# Minibinder variants against a Zooshikella PEP-CTERM protein

The starting design is an 88-residue minibinder whose strands lie against a loop-rich face of its target, a PEP-CTERM sorting domain-containing protein from Zooshikella. All structures and effects on binding come from modeling and have not been tested experimentally.

Target sequence: MKSVYKKIAGLTFALCATSAHAGLLSFEDINPGSNLDVINNYGGFSFGGDGPSLVFDASQQANGLKNAAIDGVNAVLNFSGHDIIMRWLGNSLINFDGGYWVSDSNDSLISFEGWRDGQQIFNSGMFTLNDTQATHIQLGWSQIDQIVIKTHSPTVWGMDALSFTQVPTPTTPALLMLGGLGLLLNRKRSTR

Starting binder: MSKKYEVLEKYSFKSLDEFKDKVRELAEEYEAEEVEKSIEEIMEGAKSGIGQVILKLPDYPDIDILAAAQPLPDGELYVIMVAKVTEE

The predicted pose of the binder on its target:
């Protein structure tokens, strides 16, 4: 009698404990070399905002953007003074860890917002970027589906090495096992 | 809903004059002074990095054309022109 409930509860717990999926946006597989291009979708994200997101070869730059690439040569820049909005396109939520940001030739003022289901959940406050080395910005935001990178100065900034994880979601078999457990527990209460 | 950017054109120019001619072609009814100002702005930015400018075109009064220019190692100028597209 009690061992059946332990087995069902154990199975249900194991089915709900799916693996998190780590992600790193390095941009290295988009456009190797010197060609500038627009990204609209990359790494499971859409890239929007009030300006385009531009992938570029940082090694070809003479200003602070030369420091934007953390691994390899590619990074992403904003259109001067404009925001970038990264929306997760998958069915899960994500945990967004952060990444690296640099200014082109002037100090850039940026801030971050974390959104879920059309509601702002997080706000980082202001960061001042520099053009001599990339700043590692660690947000550690959980269970969001959108990041807004707001630009508060008429400047260009570069970013690379954005780190995130997908939040596991229950599968259909796990939902059926939870429903079955609920029916078993409910029936036992009723026959008491 | 996400908004997208569509690349209208991608160019490599051998000279500033080729770029000027292309911008003037696209800007048809723009004031010549405004066109020249936009060209100067993007070229100044391109001296050290990525030059950028917003172009207003008479044939597309409700959209901005966002131009970005990257100098190439061989002395050419690589330019993309981008427009915003709203998804339903």
């Amino acid at each position: 009698m009690k061992s059946v409930y332990k087995k069902i509860a154990g199975l249900t717990f194991a089915l709900c404990a799916t693996s998190a999926h780590a992600g790193l946006l390095s941009f290295e597989d988009i456009n190797p070399g010197s060609n500038l291009d627009v990204i609209n979708n990359y790494g499971g994200f859409s890239f929007g905002g009030d300006g385009p997101s531009l992938v570029f070869d940082a090694s070809q730059q003479a200003n602070g953007l030369k420091n934007a690439a953390i691994d390899g040569v590619n990074a992403v820049l904003n259109f001067s003074g404009h925001d970038i909005i990264m929306r997760w396109l998958g069915n899960s939520l994500i945990n967004f860890d952060g990444g690296y940001w640099v200014s082109d030739s002037n100090d850039s003022l940026i801030s971050f917002e974390g959104w879920r289901d059309g509601q702002q959940i997080f706000n980082s406050g202001m960061f001042t970027l520099n053009d001599t080395q990339a700043t590692h910005i660690q947000l550690g935001w959980s269970q969001i589906d959108q990041i807004v990178i707001k630009t508060h100065s008429p400047t260009v900034w570069g970013m690379d090495a954005l780190s995130f994880t997908q939040v596991p979601t229950p599968t259909t078999p796990a939902l059926l096992m939870l429903g079955g457990l609920g029916l078993l527990l409910n029936r036992k209460r009723s026959t008491r | 809903m996400s908004k997208k950017y569509e690349v209208l054109e991608k160019y490599s120019f051998k000279s500033l004059d080729e770029f000027k001619d292309k911008v003037r072609e696209l800007a048809e009814e723009y004031e010549a002074e405004e066109v020249e100002k936009s060209i100067e702005e993007i070229m100044e930015g391109a001296k050290s990095g990525i030059g950028q400018v917003i172009l207003k075109l008479p044939d597309y009064p409700d959209i901005d054309i966002l131009a970005a220019a990257q100098p190439l190692p061989d002395g050419e100028l690589y330019v993309i022109m981008v427009a915003k597209v709203t998804e339903e």

On the binder's first strand, Tyr5 rests on target Gly51 and Pro52, Val7 meets target Val38, and Lys10 forms a salt bridge with target Asp37. Binder Gln52 and Leu66 lie against target Phe79, while loop residue Ser48 makes backbone hydrogen bonds with target Ala62 and Asn63.

Substitutions always refer to the binder. Each variant is made from, and compared with, the best design so far, called the parent.

## Ser48Ala/Ile50Val/Leu66Lys

Predicted binding is much weaker with Ser48Ala/Ile50Val/Leu66Lys, and the variant cannot be placed reliably on the target. Lysine puts a charge where leucine touched target Phe79, and valine shortens a side chain that reached target Leu36, Gln61 and Leu77. Either could be costly, but the three substitutions cannot be separated.

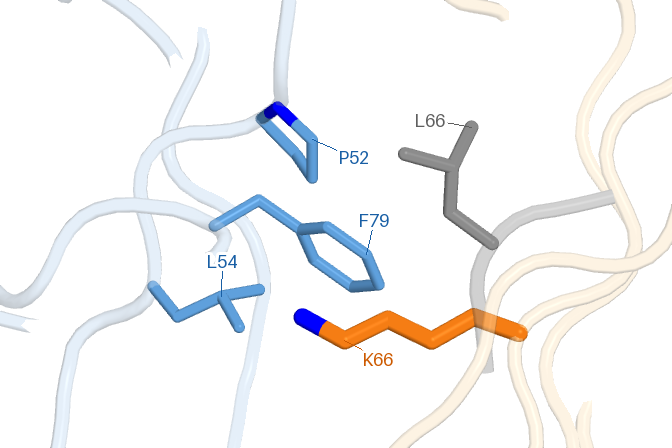
Leu66Lys laid onto the parent's pose near target Pro52, Leu54 and Phe79, with the old side chain gray, the new one orange and target residues blue. Only one of the repeated predictions is pictured each time, with dashes for its possible hydrogen bonds; a bond that most other predictions lack is treated as absent in the text.

## Val7Ile/Ser48Asp

Val7Ile/Ser48Asp is predicted to bind better and becomes the parent. Ile7 stays on target Val38, while Asp48 gives up serine's backbone hydrogen bonds and only grazes the target. The binder shifts, losing some contact with target Leu36 and Leu77 but bringing its Ser2 and Lys3 into hydrogen bonds with the backbone of target Gly49. This longer attachment along the first strand may explain the gain.

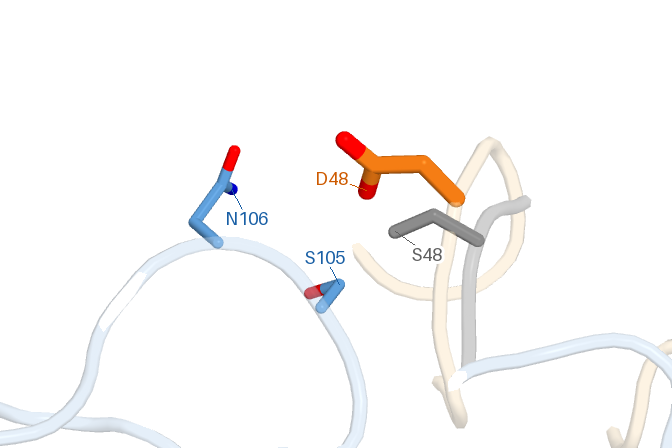
Ser48Asp near target Ser105 and Asn106, with the old binder laid onto the new pose.

## Tyr5Ser/Lys10Arg/Ala67Arg

Computed binding drops sharply for Tyr5Ser/Lys10Arg/Ala67Arg, which has no dependable placement. Serine removes the ring covering target Gly51 and Pro52, a plausible cause. However, arginine also replaces both the lysine paired with target Asp37 and a small residue near target Phe79.

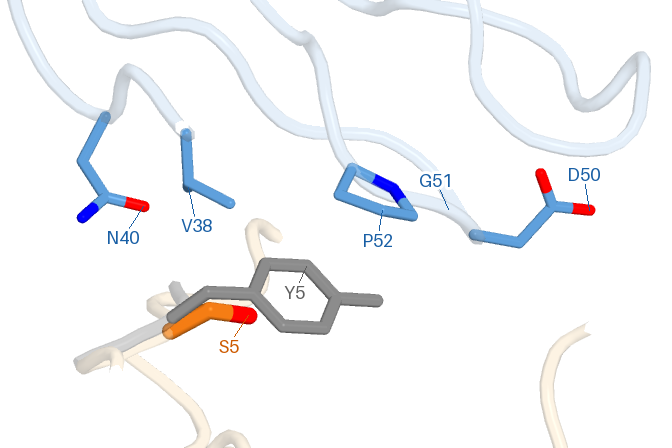
Tyr5Ser laid onto the parent's pose near target Val38, Asn40, Gly51 and Pro52.

## Gln52Asn/Leu77Met/Glu88His

Gln52Asn/Leu77Met/Glu88His leaves predicted binding about the same, so the parent stays. Asn52 keeps glutamine's contacts and adds a hydrogen bond to target Ser80. Met77 loosens the contact with target Ser34, and His88 loses the salt bridge to target Arg87. These changes may cancel, or each may matter little.

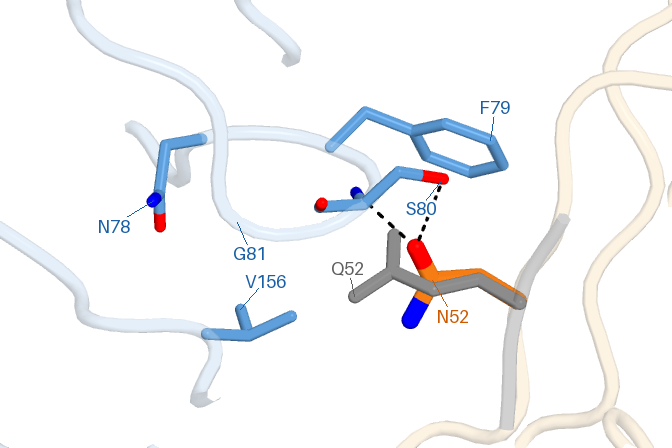
Gln52Asn beside target Phe79, Ser80 and Val156.

## Ser2Val

Ser2Val is expected to be a weaker binder. Valine still touches target Gly48 but has no hydroxyl, and the hydrogen bond to the backbone of target Gly49 disappears. Binder Lys3 also leaves target Asp50, suggesting that serine helps hold this end of the strand down.

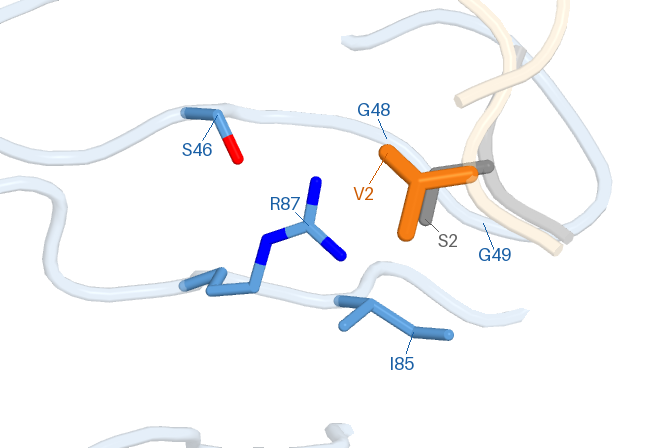
Ser2Val near target Gly48, Gly49 and Ile85.

## Leu66Glu

With Leu66Glu, computed binding goes down. Glutamate keeps target Phe79 and gains a hydrogen bond to target His82, but loses target Pro52, and several first-strand contacts go too. A charged group probably suits the nonpolar proline and phenylalanine rings poorly, even with a polar partner nearby.

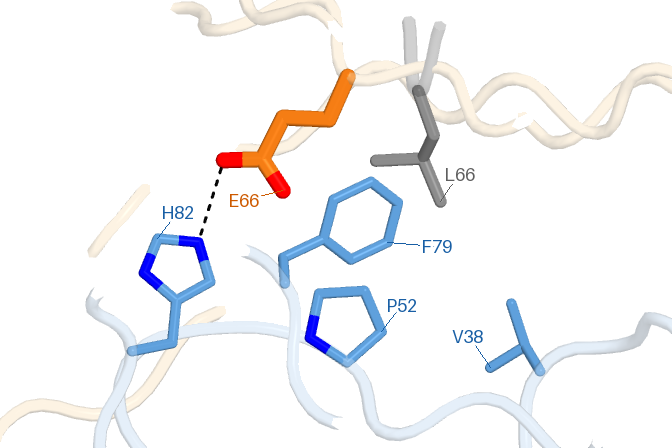
Leu66Glu among target Val38, Pro52, Phe79 and His82.

## Val53Leu

Val53Leu makes no clear difference to predicted binding and is not kept. Both side chains only brush target Phe79 and Ser80, so the extra carbon probably has little to engage. New contacts from binder Lys4 and Ile50 bring no evident benefit.

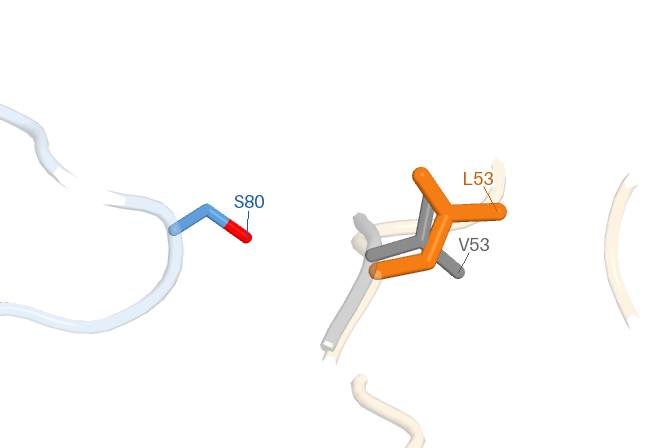
Val53Leu near target Ser80.

## Met1Gln/Gln70Pro

Met1Gln/Gln70Pro is predicted to bind worse. Position 1 remains at the fringe of target Gly49, whereas Pro70 loses glutamine's contact with target Leu36. Proline also lacks a backbone NH and can distort a strand, making it the likelier cause, though it is not tested alone.

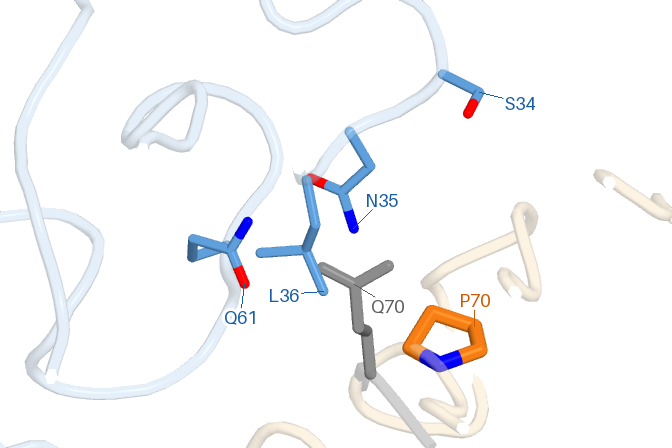
Gln70Pro near target Ser34, Asn35, Leu36 and Gln61.

## Tyr5Asn/Gln52Glu/Leu66Met

Predicted binding is weaker for Tyr5Asn/Gln52Glu/Leu66Met. Glu52 preserves glutamine's contacts, and Met66 adds target Gly51 and His82 to those of leucine. Asn5 trades tyrosine's hold on target Asn40, Gly51 and Pro52 for target Gly49 and Asp50. The binder shifts, and its Ser2 and Lys3 lose their hydrogen bonds to target Gly49. Removing the ring may be what unsettles this strand.

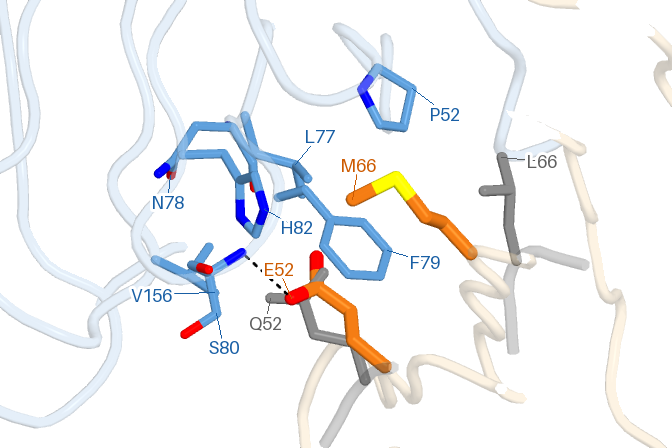
Gln52Glu and Leu66Met around target Pro52, Phe79, Ser80 and His82.

## Tyr5Trp/Leu66Arg

Tyr5Trp/Leu66Arg is expected to be a far weaker binder, and its position on the target is uncertain. Both original residues touch target Pro52. Tryptophan may be too bulky there, arginine's charge may be unwelcome, or both.

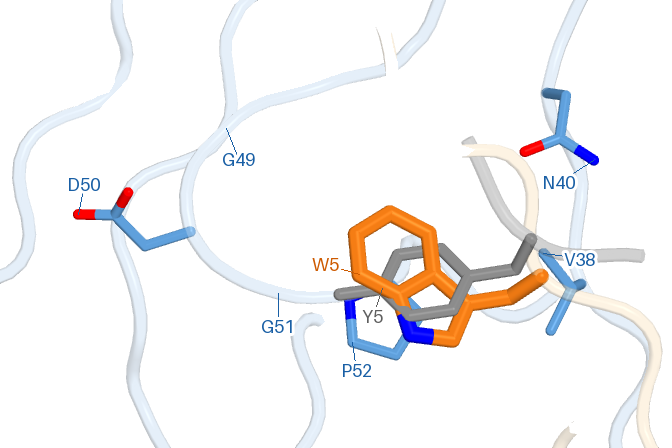
Tyr5Trp laid onto the parent's pose near target Val38, Asn40, Gly51 and Pro52.

## Val79Leu

Computed binding holds roughly level with Val79Leu, and the parent is retained. Leucine settles against target Asn35 and Leu36, where valine only skimmed the latter, and binder Gln70 gains a hydrogen bond to target Gln61. The contacts do not explain why this brings no gain.

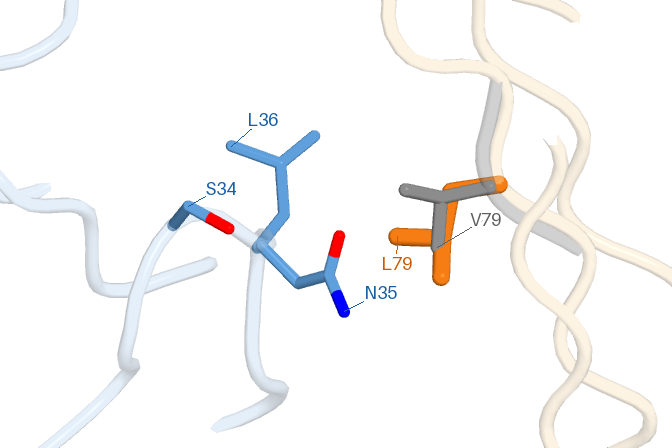
Val79Leu beside target Ser34, Asn35 and Leu36.

## Pro73Leu/Glu76Met/Leu77Lys

Predicted binding is stronger with Pro73Leu/Glu76Met/Leu77Lys, and all three are carried forward. Proline hardly reached target Gln60, but Leu73 forms a backbone hydrogen bond with it and lies along target Gln60, Gln61 and Ala62. Position 76 still makes no lasting contact, and Lys77 touches target Ser34 as leucine did. Leucine's backbone NH, which proline lacks, offers a plausible explanation, although no variant isolates this substitution.

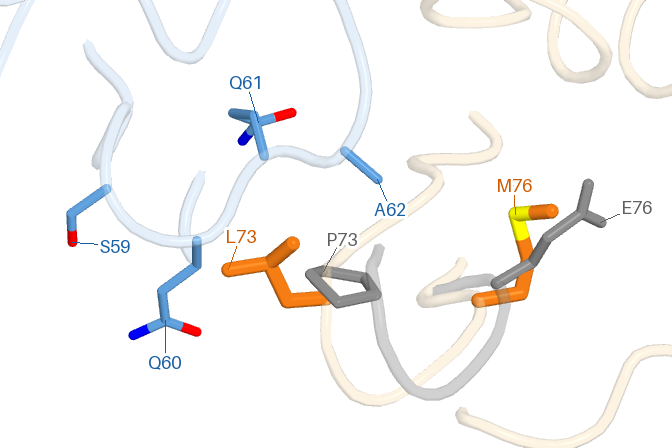
Pro73Leu and Glu76Met, with target Ser59, Gln60, Gln61 and Ala62.

## Gln52Met

Computed binding goes up with Gln52Met, making this the new parent. Methionine gives up the hydrogen bond to the backbone of target Ser80, keeps contact with target Phe79, Ser80 and Val156, and also reaches target Leu77. A flexible nonpolar chain appears to suit this mostly hydrophobic patch better than an amide. Elsewhere, binder Met81 gains target Val38, while binder Ile54 and Ala68 lose some contact.

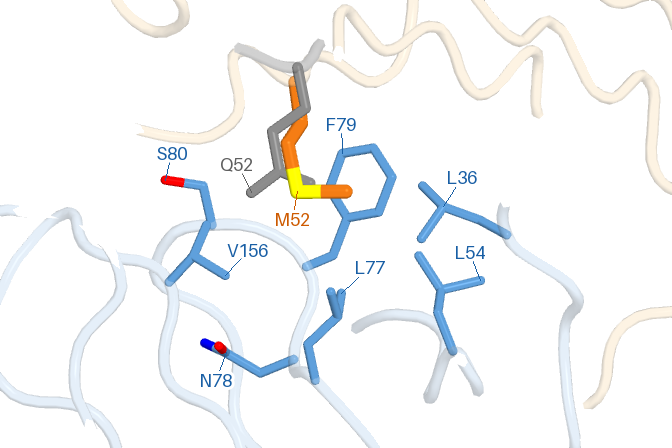
Gln52Met among target Leu77, Phe79, Ser80 and Val156.

## Leu66Met/Pro71Ala

Leu66Met/Pro71Ala is predicted to bind about as well as the parent and is not adopted. Methionine covers target Pro52 and Phe79 as leucine does, consistent with a preference for nonpolar side chains here. Ala71 keeps the hydrogen bond to target Ala62, which runs between backbones and needs no proline ring.

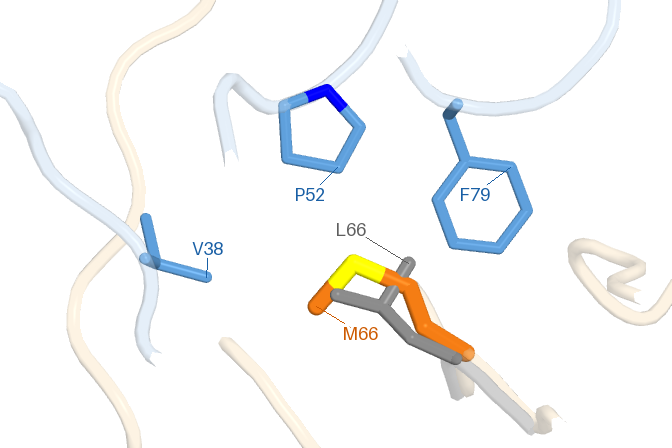
Leu66Met near target Val38, Pro52 and Phe79.

## Ser2Thr/Gly49Phe/Lys77Pro

Ser2Thr/Gly49Phe/Lys77Pro is predicted to bind much worse. Thr2 retains serine's contacts, and position 77 stays peripheral. Phe49 presses against target Asn63 and Ser105, but neighboring binder Ile50 loses target Leu65 and its backbone hydrogen bond to target Asp104, and binder Met52 leaves target Val156. Replacing a flexible glycine may distort this loop, though a proline in the fourth strand could also contribute.

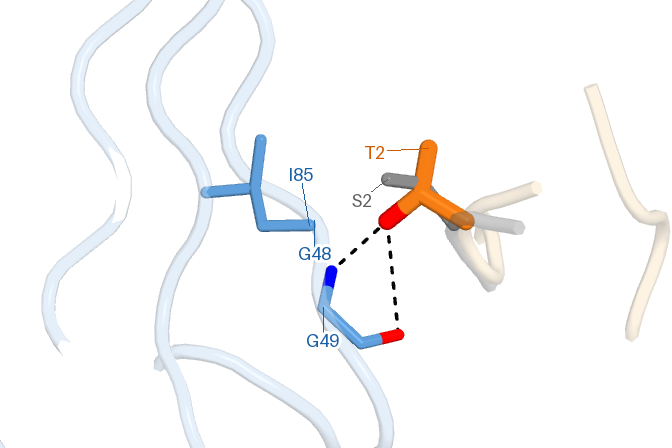
Ser2Thr beside target Gly48, Gly49 and Ile85.

## Leu73Met

Predicted binding is essentially unchanged by Leu73Met, so leucine stays. Methionine reproduces the backbone hydrogen bond to target Gln60 and the contacts with target Gln60, Gln61 and Ala62. Either nonpolar chain seems adequate.

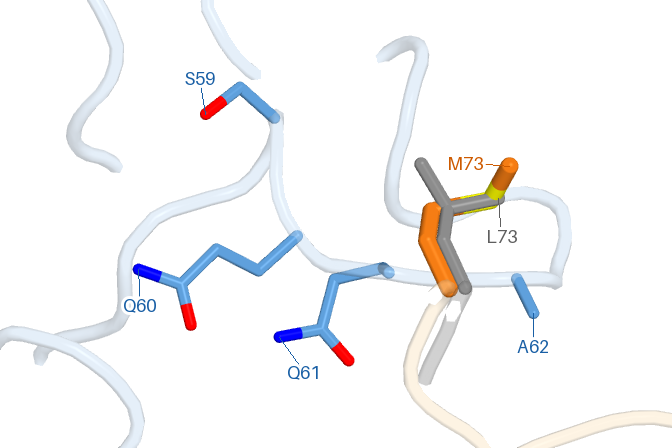
Leu73Met along target Ser59, Gln60, Gln61 and Ala62.

## Asp48Phe

Asp48Phe scarcely moves computed binding and is not kept. The backbone hydrogen bond to target Ser105 is lost, and phenylalanine only grazes target Asn63, Asp104 and Ser105. Tolerance of such different chemistry suggests that this side chain contributes little.

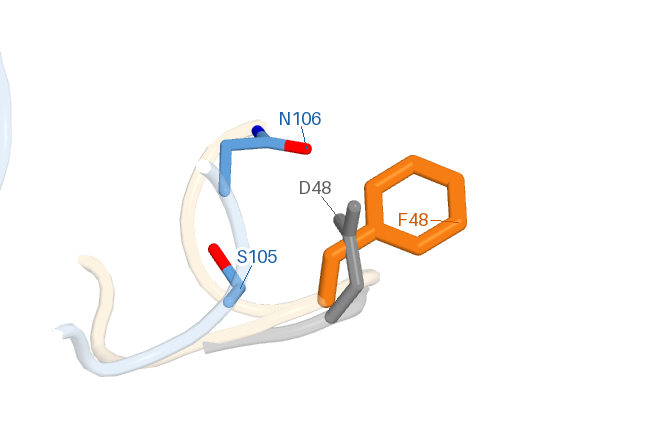
Asp48Phe near target Ser105 and Asn106.

## The resulting design

The best design overall carries Val7Ile/Ser48Asp/Gln52Met/Pro73Leu/Glu76Met/Leu77Lys. It is predicted to bind far better than the starting design, and its interface is modeled with confidence.

Final binder: MSKKYEILEKYSFKSLDEFKDKVRELAEEYEAEEVEKSIEEIMEGAKDGIGMVILKLPDYPDIDILAAAQPLLDGMKYVIMVAKVTEE

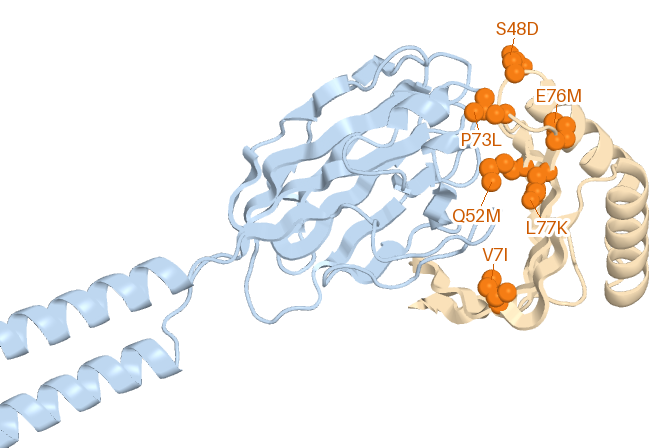
The whole final complex, with the target pale blue, the binder pale orange and side chains that differ from the start as orange spheres.

## What the predictions favor

The predictions favor nonpolar side chains around target Phe79. Binder Met52, which also reaches target Leu77 and Val156, is the only gain traced to a single substitution. Binder position 66 suits leucine or methionine against target Pro52 and Phe79. Every variant with a charge there has weaker predicted binding, although only glutamate is tested alone.

Along the binder's first strand, the favored arrangement has a small hydroxyl side chain at position 2 bonding to target Gly49, Tyr5 over target Gly51 and Pro52, Ile7 on target Val38, and Lys10 paired with target Asp37. Variants that replace Tyr5 all fare worse, always with other substitutions present.

At target Gln60 to Ala62, the models favor backbone hydrogen bonds from binder positions 71 and 73, with leucine or methionine at 73. Binder positions 48, 53 and 79 appear tolerant of the changes tried. Bulk at binder position 49 and proline at strand positions 70 or 77 are best avoided, though that evidence comes only from combined substitutions.